The target was a DUF1428 domain-containing protein from Marinovum sp.

Target sequence: MYIEGLVIPVKKDRLEDYRIWAERLAQVFLDHGATRVVESVGHGLEQGKLTSFPRAVMLEDDEVAVFSWMEFPDKETRDTGMTAAFEDPRMGNTDDMPMDGKRIIFGGFETLVDRS

Starting nanobody (numbered sequentially along the chain): QVQLVESGGGSVQAGGSLRLSCAASGYTDDIFAVAWFRQAPGKGDERVAVILTFYRSTNYADSVKGRFTISQDNAKNTVYLQMNSLKPEDTALYYCASRDRDYFGTKYDNWGQGTQVTVSS

Predicted structure:
């Protein structure tokens, strides 16, 4: 299992817009090889002195951090799936999105432990 | 910013091959995607190939699938377009563009000036 992990700064007053948008995009990623998509809003996140979720994305006072991930069977499926998803017309125009795509941190993670 | 310089254009007979280069300089660590576009006389722009540099995965226009290959050499900050089995319809000004790191962004921020490819019958 391979994870595309993200931390996303989202305007507090645009969170419902984000939820609707994220629901649509979740289906796009699932259609392109993701096996699960999860979007979680930060709750009581510590600011930290050195590092923290808020610091990682330069979170502003009017924003919340979303912890998001997509599960894929393997790295190759993630690589090809993400590329195809970004070309899907359902991604839409992002002119009025409630987030700063440049402050999003993201990366690929190889599963080290998987217990349920 | 990022600056892009194309090379490798020229004239070739149908069935021939060319390799185009897109050399990037400047603040290249922020490049998320590089694409090749072409503009034929009397036609609009067509994106023929794209590589997402983080994912190292590619996408192609239907008109060039199986004939063109986009690739990347990170050590040289250069993206290539290998064009095989060239047809007269491939005659165009070919230019590269890059998109800065913006996870959901769609805007190409930097554009090269282009290199001419001419394919004769």
């Amino acid at each position: 299992m391979y994870i595309e992990g993200l931390v996303i700064p989202v305007k507090k007053d645009r969170l419902e817009d984000y939820r609707i948008w994220a629901e649509r995009l979740a289906q796009v990623f699932l259609d392109h090889g993701a096996t699960r998509v999860v979007e979680s809003v930060g709750h009581g996140l510590e600011q930290g002195k050195l590092t923290s979720f808020p610091r990682a994305v330069m979170l502003e006072d009017d924003e919340v951090a979303v912890f998001s991930w997509m599960e894929f069977p393997d790295k190759e499926t993630r690589d090809t799936g993400m590329t195809a998803a970004f070309e899907d017309p359902r991604m839409g125009n992002t002119d009025d999105m409630p987030m700063d795509g440049k402050r999003i941190i993201f990366g690929g993670f190889e599963t080290l432990v998987d217990r349920s | 910013q990022v600056q892009l310089v194309e090379s490798g254009g020229g004239s070739v007979q149908a069935g021939g091959s060319l390799r185009l280069s897109c050399a990037a300089s400047g603040y290249t660590d922020d490049i998320f995607a590089v694409a090749w576009f072409r503009q034929a006389p009397g036609k609009g722009d067509e994106r023929v190939a794209v590589i997402l540099t983080f994912y190292r995965s590619t996408n192609y226009a239907d008109s060039v699938k199986g004939r063109f290959t986009i690739s990347q050499d990170n050590a040289k900050n250069t993206v290539y377009l290998q064009m095989n089995s060239l047809k007269p319809e491939d005659t165009a000004l070919y230019y590269c563009a890059s998109r800065d790191r913006d996870y959901f962004g769609t805007k190409y921020d930097n554009w090269g000036q282009g290199t001419q490819v001419t394919v004769s019958s």

Every structure and binding outcome described here was computed, not measured in an experiment.

In the V50H variant, the predicted interaction with the target was preserved. In the binder's CDR2, V50 had only grazed target E87, whereas histidine packed against it and formed a hydrogen bond. The added bond brought no clear benefit, and the starting design remained the running best.

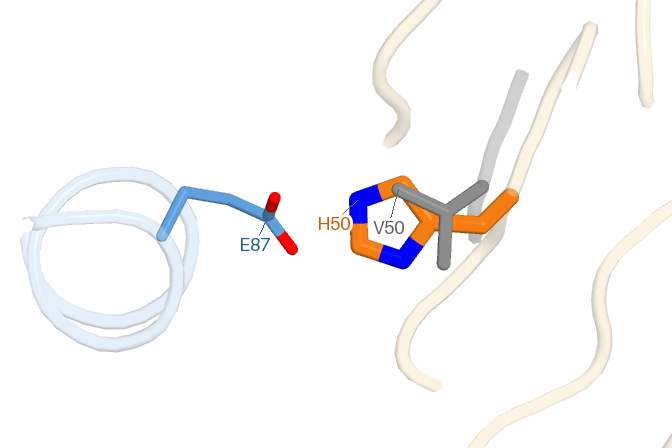
V50H beside target E87, with the old side chain in gray, the new one in orange and target residues in blue. The close-ups each come from a single predicted structure, whose polar contacts are dashed; a bond that most other predictions lack is treated as absent in the text.

Checked in silico, S57->T, R101->N and Y103->F together looked like a large downgrade. In CDR2, T57 kept serine's hydrogen bond to target T83. In CDR3, N101 largely gave up arginine's packing on target F106. F103 retained tyrosine's hydrophobic contacts but lost the hydrogen bond to target E4 and a backbone bond to target G101. These CDR3 losses may have contributed, although no replacement was isolated.

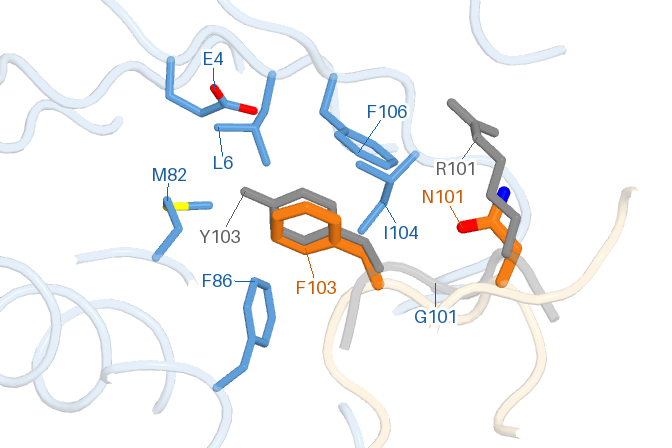
Y103F and R101N with target E4, G101, F106 and nearby residues.

In our computational screen, F32->Y was predicted to weaken binding. Both rings at this CDR1 position packed on target F86 and F106, but the binder's Y55 lost packing on target D79 and F86. The new hydroxyl found no partner and may have been poorly suited to these nonpolar neighbors.

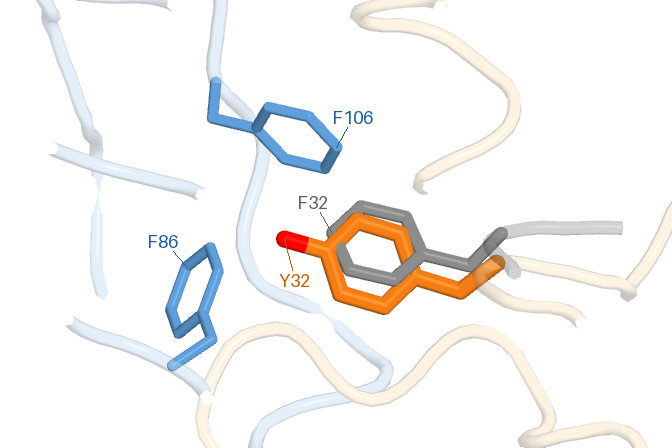
F32Y with target F86 and F106.

Once F104->M was introduced, the modelled interaction weakened. The binder's F104, in CDR3, had sat in a hydrophobic pocket formed by target W21, L25, F86, M91, M97, M99 and I104. Methionine lost the contacts with target M99 and I104, suggesting that a flexible chain filled the pocket less well than a broad ring.

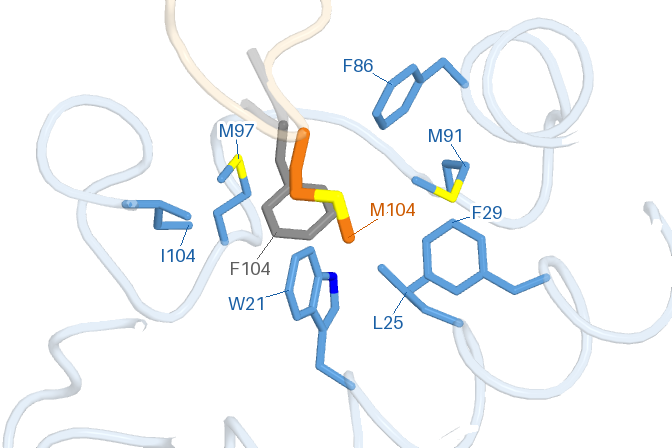
F104M among target W21, L25, M91, M97, I104 and nearby residues.

Predicted affinity for F54->M, Y103->A and F104->M showed a steep decline from the running best. The model could not place this binder reliably, so its contacts could not be interpreted. The design removed aromatic rings that had covered target F106 and filled the pocket, which plausibly cost too much hydrophobic contact at once.

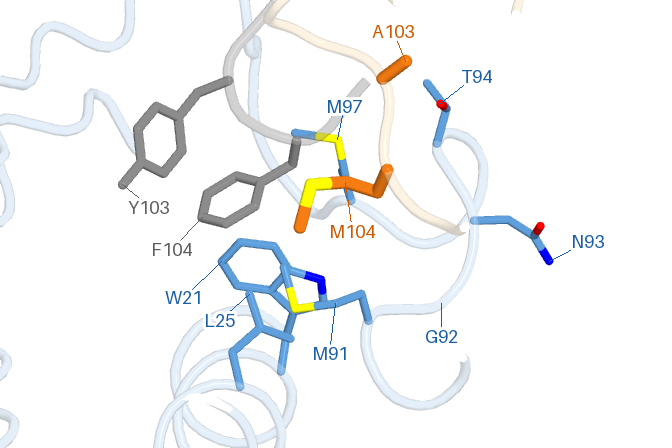
F104M and Y103A with target W21, L25, M91, M97 and nearby residues.

In the variant with F54->Y, S57->R and T58->I, all in CDR2, the predicted interaction was weakened. Y54 kept its packing on target F106 and added hydrogen bonds to target E4, R78 and the G108 backbone. R57 traded the bond to target T83 for one to target T80, and I58 made no lasting contact. The binder's F32 also lost target F86, and its Y103 lost the backbone bond to target G101. Those losses may have outweighed the new bonds.

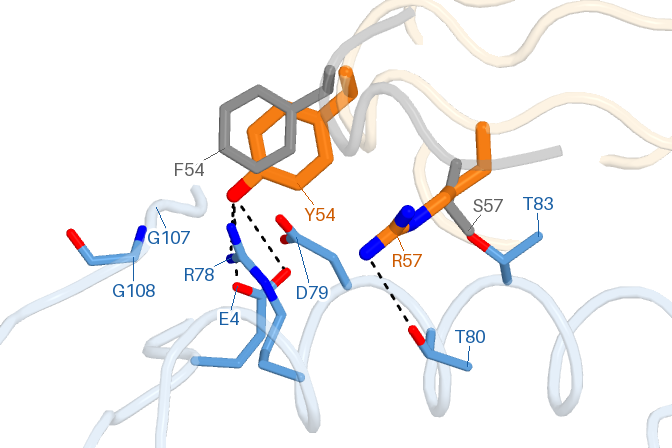
F54Y and S57R with target E4, R78, T80, T83, G108 and nearby residues.

Y55->F, R101->F and Y103->V looked like a large downgrade in silico. The binder shifted on the target. Without their hydroxyls, neither position 55 in CDR2 nor position 103 hydrogen-bonded to target E4. V103 packed only on target F86, and F101 no longer covered target F106. Leaving the acidic E4 without these partners while thinning the packing was a possible cause.

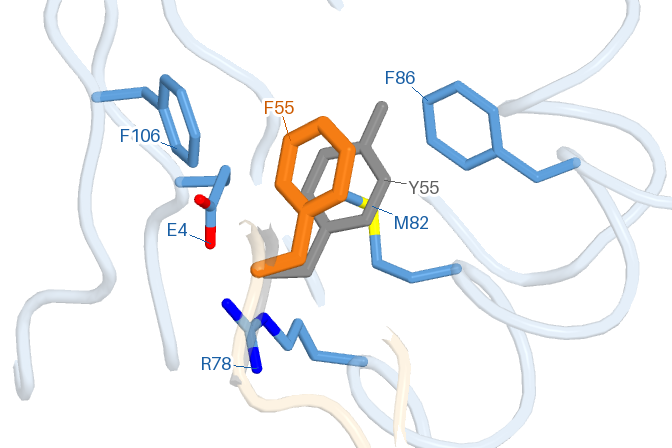
Y55F with target E4, R78, M82, F86 and F106, the old binder laid onto the new pose.

The combination of Y55->K, R101->Y and Y103->I was predicted to weaken binding greatly. No trustworthy binding arrangement emerged, leaving no new contacts to explain the result. Y55 had packed against the target helix carrying R78, M82 and F86, and lysine may have been a poor substitute there.

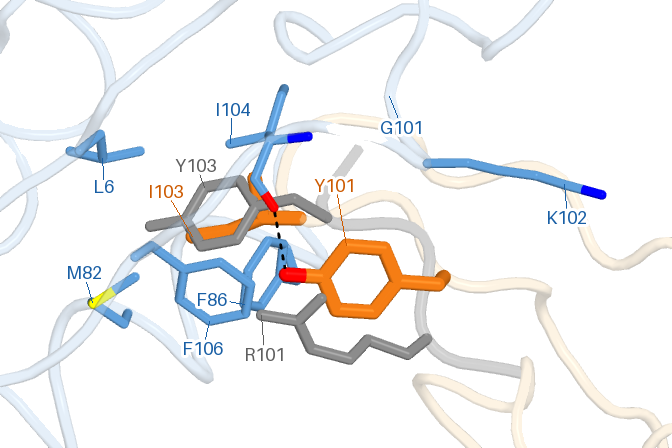
Y103I and R101Y with target L6, G101, K102, F106 and nearby residues.

Once Y103->I was introduced alone, the modelled interaction strengthened, and this design became the running best. Isoleucine kept packing on target F86, I104 and F106 but lost tyrosine's contacts with target E4, L6 and G101. The binder's Y55 and S57 formed new backbone-mediated bonds with target T83, while its R47 lost a salt bridge to target E87. A compact hydrophobic side chain may have let the binder settle better. The result also suggested that the previous design's decline involved its other replacements.

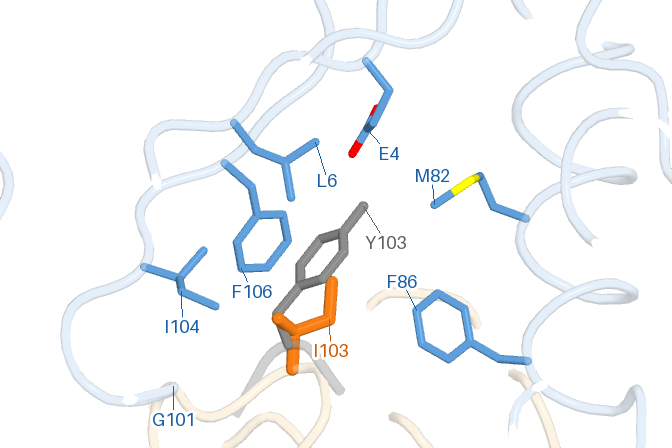
Y103I with target E4, F86, I104, F106 and nearby residues.

Predicted affinity for F54->Y, S57->T and R99->I showed a large improvement over the running best, and all three were carried forward. Y54 hydrogen-bonded to target E4, as Y55 had done until then, and to the target G108 backbone. T57 packed on target D79 and T83 and bonded to the latter. In CDR3, R99 had lain near the like-charged target K102, whereas I99 packed on target F86. The salt bridge from binder R47 to target E87 returned. Y54 and T57 had each appeared in weaker designs, so the gain may have depended on I99, I103 or the combination.

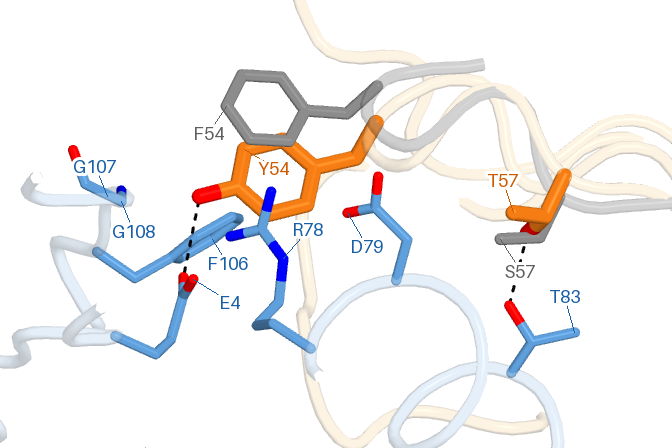
S57T and F54Y with target E4, D79, T83, G108 and nearby residues, the old binder laid onto the new pose.

In the variant with T53->L, R56->G and G105->S, the predicted interaction was strengthened, making it the running best. CDR2 positions 53 and 56 had no persistent target contact before or after, and S105 in CDR3, like glycine, only brushed target F86 and T94. The binder's F104 gained packing on target M97. Direct contacts explained little, although a change in loop conformation was possible.

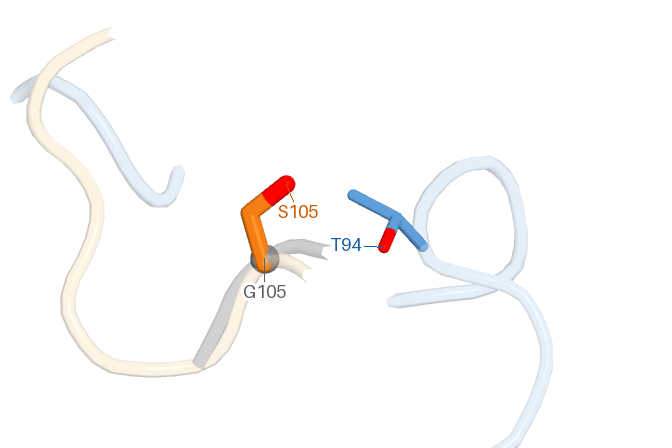
G105S beside target T94.

Checked in silico, I103->V looked like a downgrade. In the running best, I103 packed on target E4, M82 and F106, but valine reached only the last of these. Being one carbon shorter probably left the site underfilled.

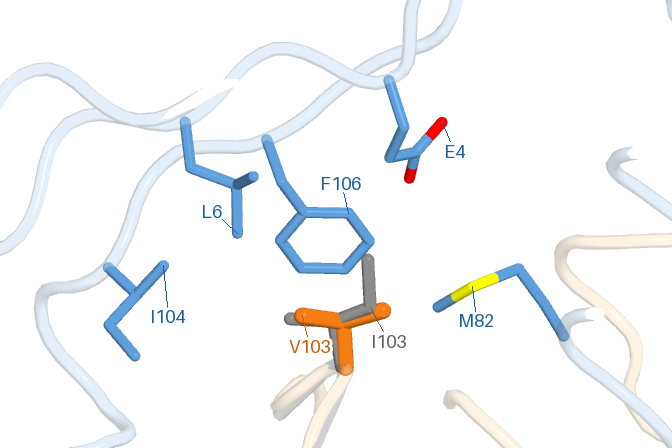
I103V with target E4, M82, F106 and nearby residues.

Our screen predicted that L52->Y, Y55->F and K107->L would weaken binding. In CDR2, Y52 kept leucine's packing on target T83 and F86 and bonded to target E87, while the binder's N59 lost its own bond to that residue. F55 retained tyrosine's helix contacts and added target F86. In CDR3, L107 lost lysine's salt bridge to target D95 and its backbone bond to target T94, a plausible but unisolated cause.

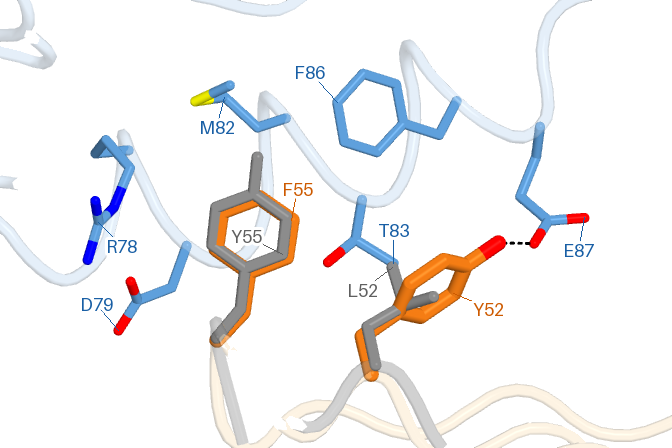
Y55F and L52Y with target R78, D79, M82, T83, F86 and E87.

Once I103->F was introduced, the modelled interaction weakened sharply. The ring kept isoleucine's contacts and also reached target L6 and M70. However, the binder's F104 lost target M91, and its T106 and K107 lost their backbone bonds to target T94. The extra bulk appeared to gain local contact at the expense of the rest of CDR3.

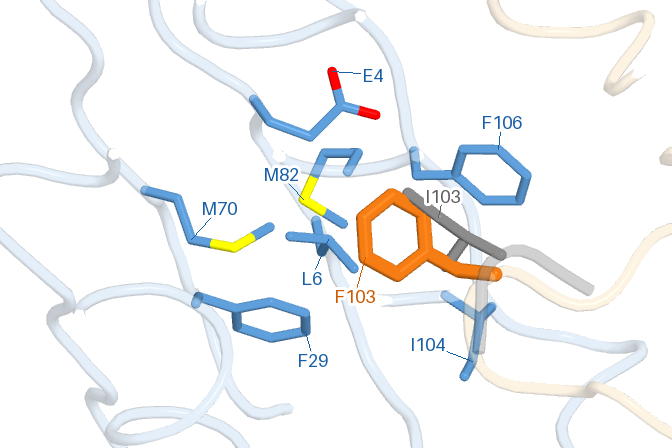
I103F with target E4, L6, M70, M82, F106 and nearby residues.

Predicted affinity for L52->I showed no real departure from the running best, which was retained. Both isomers packed on target T83 and F86, suggesting that this CDR2 site tolerated either branching pattern.

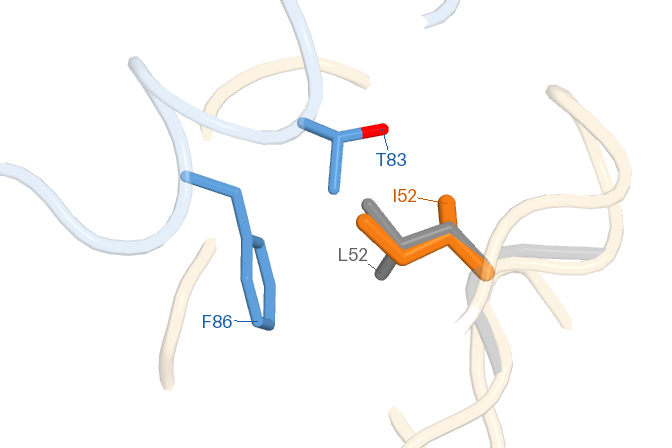
L52I with target T83 and F86.

In the variant with R101->Y, I103->M and D109->Q, all in CDR3, the predicted interaction was weakened. Y101 lost arginine's packing on target F106 and its hydrogen bond to the target I104 backbone. M103 exchanged contact with target M82 for target L6, and Q109 lost a marginal contact with target K102. The binder's D100, F104 and K107 also shed contacts, consistent with a less well seated loop.

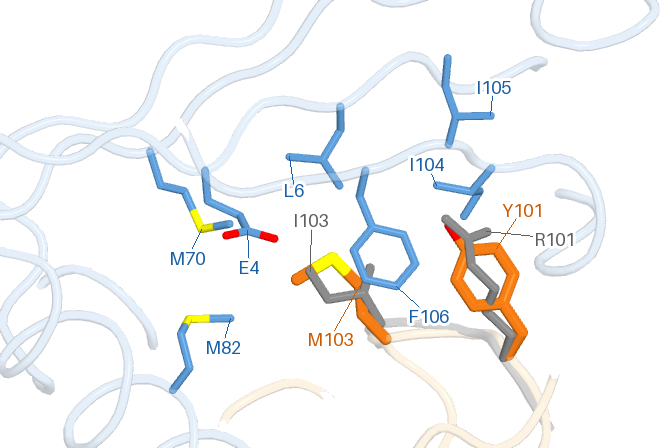
I103M and R101Y with target E4, L6, M82, I104, F106 and nearby residues.

F104->L looked like a downgrade in silico. Phenylalanine had packed on target L6, W21, L25, F29, M91, M97 and I104, whereas leucine held only target W21. As with methionine, hydrophobicity without the ring's size and shape seemed insufficient for this pocket.

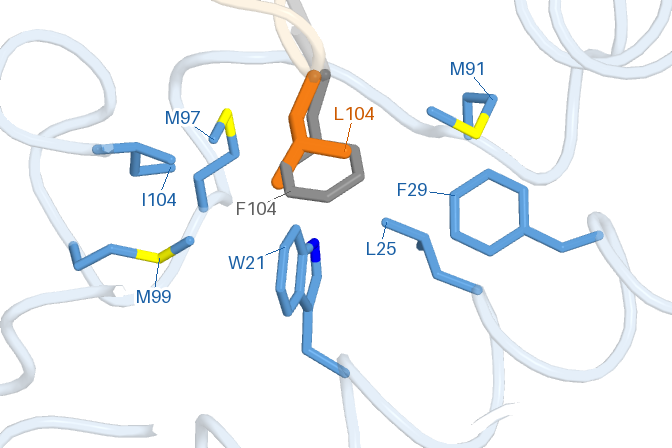
F104L with target W21, L25, F29, M91, M97, M99 and I104.

In our screen, D102->N, I103->M and T106->Y were predicted to weaken binding. Within CDR3, N102 still packed on target G101, and M103 again exchanged target M82 for L6. Y106 added packing on target M91 and G92 but lost threonine's side-chain bond to target T94. The binder's D100 and K107 also lost packing on target K102 and D95, respectively. The loss could not be assigned to one replacement.

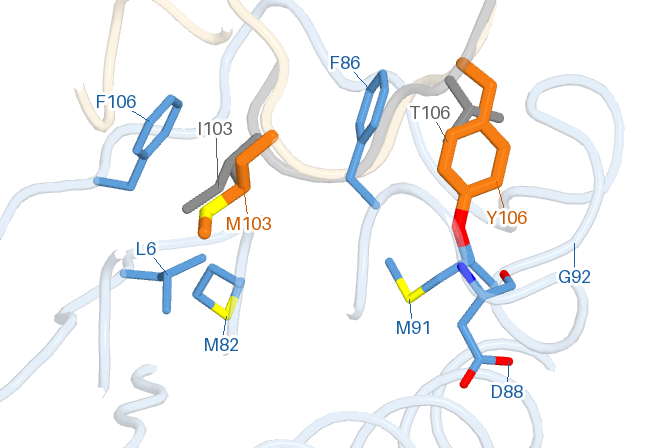
T106Y and I103M with target L6, M82, F86, M91, G92 and nearby residues.

The best design overall carried T53->L, F54->Y, R56->G, S57->T, R99->I, Y103->I and G105->S. Its interface was modelled with confidence, and it was predicted to bind far better than the starting nanobody.

Final sequence: QVQLVESGGGSVQAGGSLRLSCAASGYTDDIFAVAWFRQAPGKGDERVAVILLYYGTTNYADSVKGRFTISQDNAKNTVYLQMNSLKPEDTALYYCASIDRDIFSTKYDNWGQGTQVTVSS

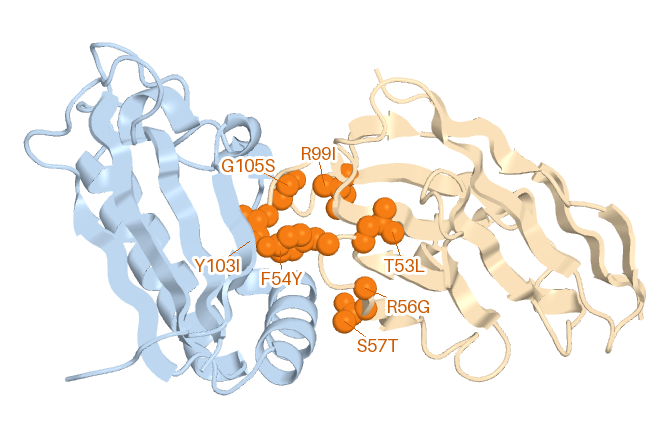
The final complex, with the target in pale blue, the binder in pale orange and side chains that differ from the start as orange spheres.

The predictions favored a hydrophobic core supplied by the binder's CDR3. Position 104 did best with phenylalanine in the pocket around target W21, L25 and M97. Position 103 did best with a medium-sized branched side chain, isoleucine, against target M82 and F106. Binder F32 and R101 also covered target F106, while I99 and L52 covered target F86, with isoleucine equally acceptable at position 52.

Around this core, the favored design matched the target's polar groups. Binder Y54 bonded to target E4 and the G108 backbone, and Y55 and T57 lay along the target helix from R78 to T83. Binder R47 and N59 engaged target E87, and binder D100, T106 and K107 paired with target K102, T94 and D95, respectively. Support for these assignments came from modelled contacts and combined replacements, so it was less direct.

The predictions disfavored methionine or leucine at binder position 104, valine or an aromatic ring at 103, and tyrosine at 32. Every design that replaced Y55 or R101 also fared worse, though always alongside other changes. Added hydrogen bonds or packing did not reliably help, particularly when neighboring residues lost their hold on the target.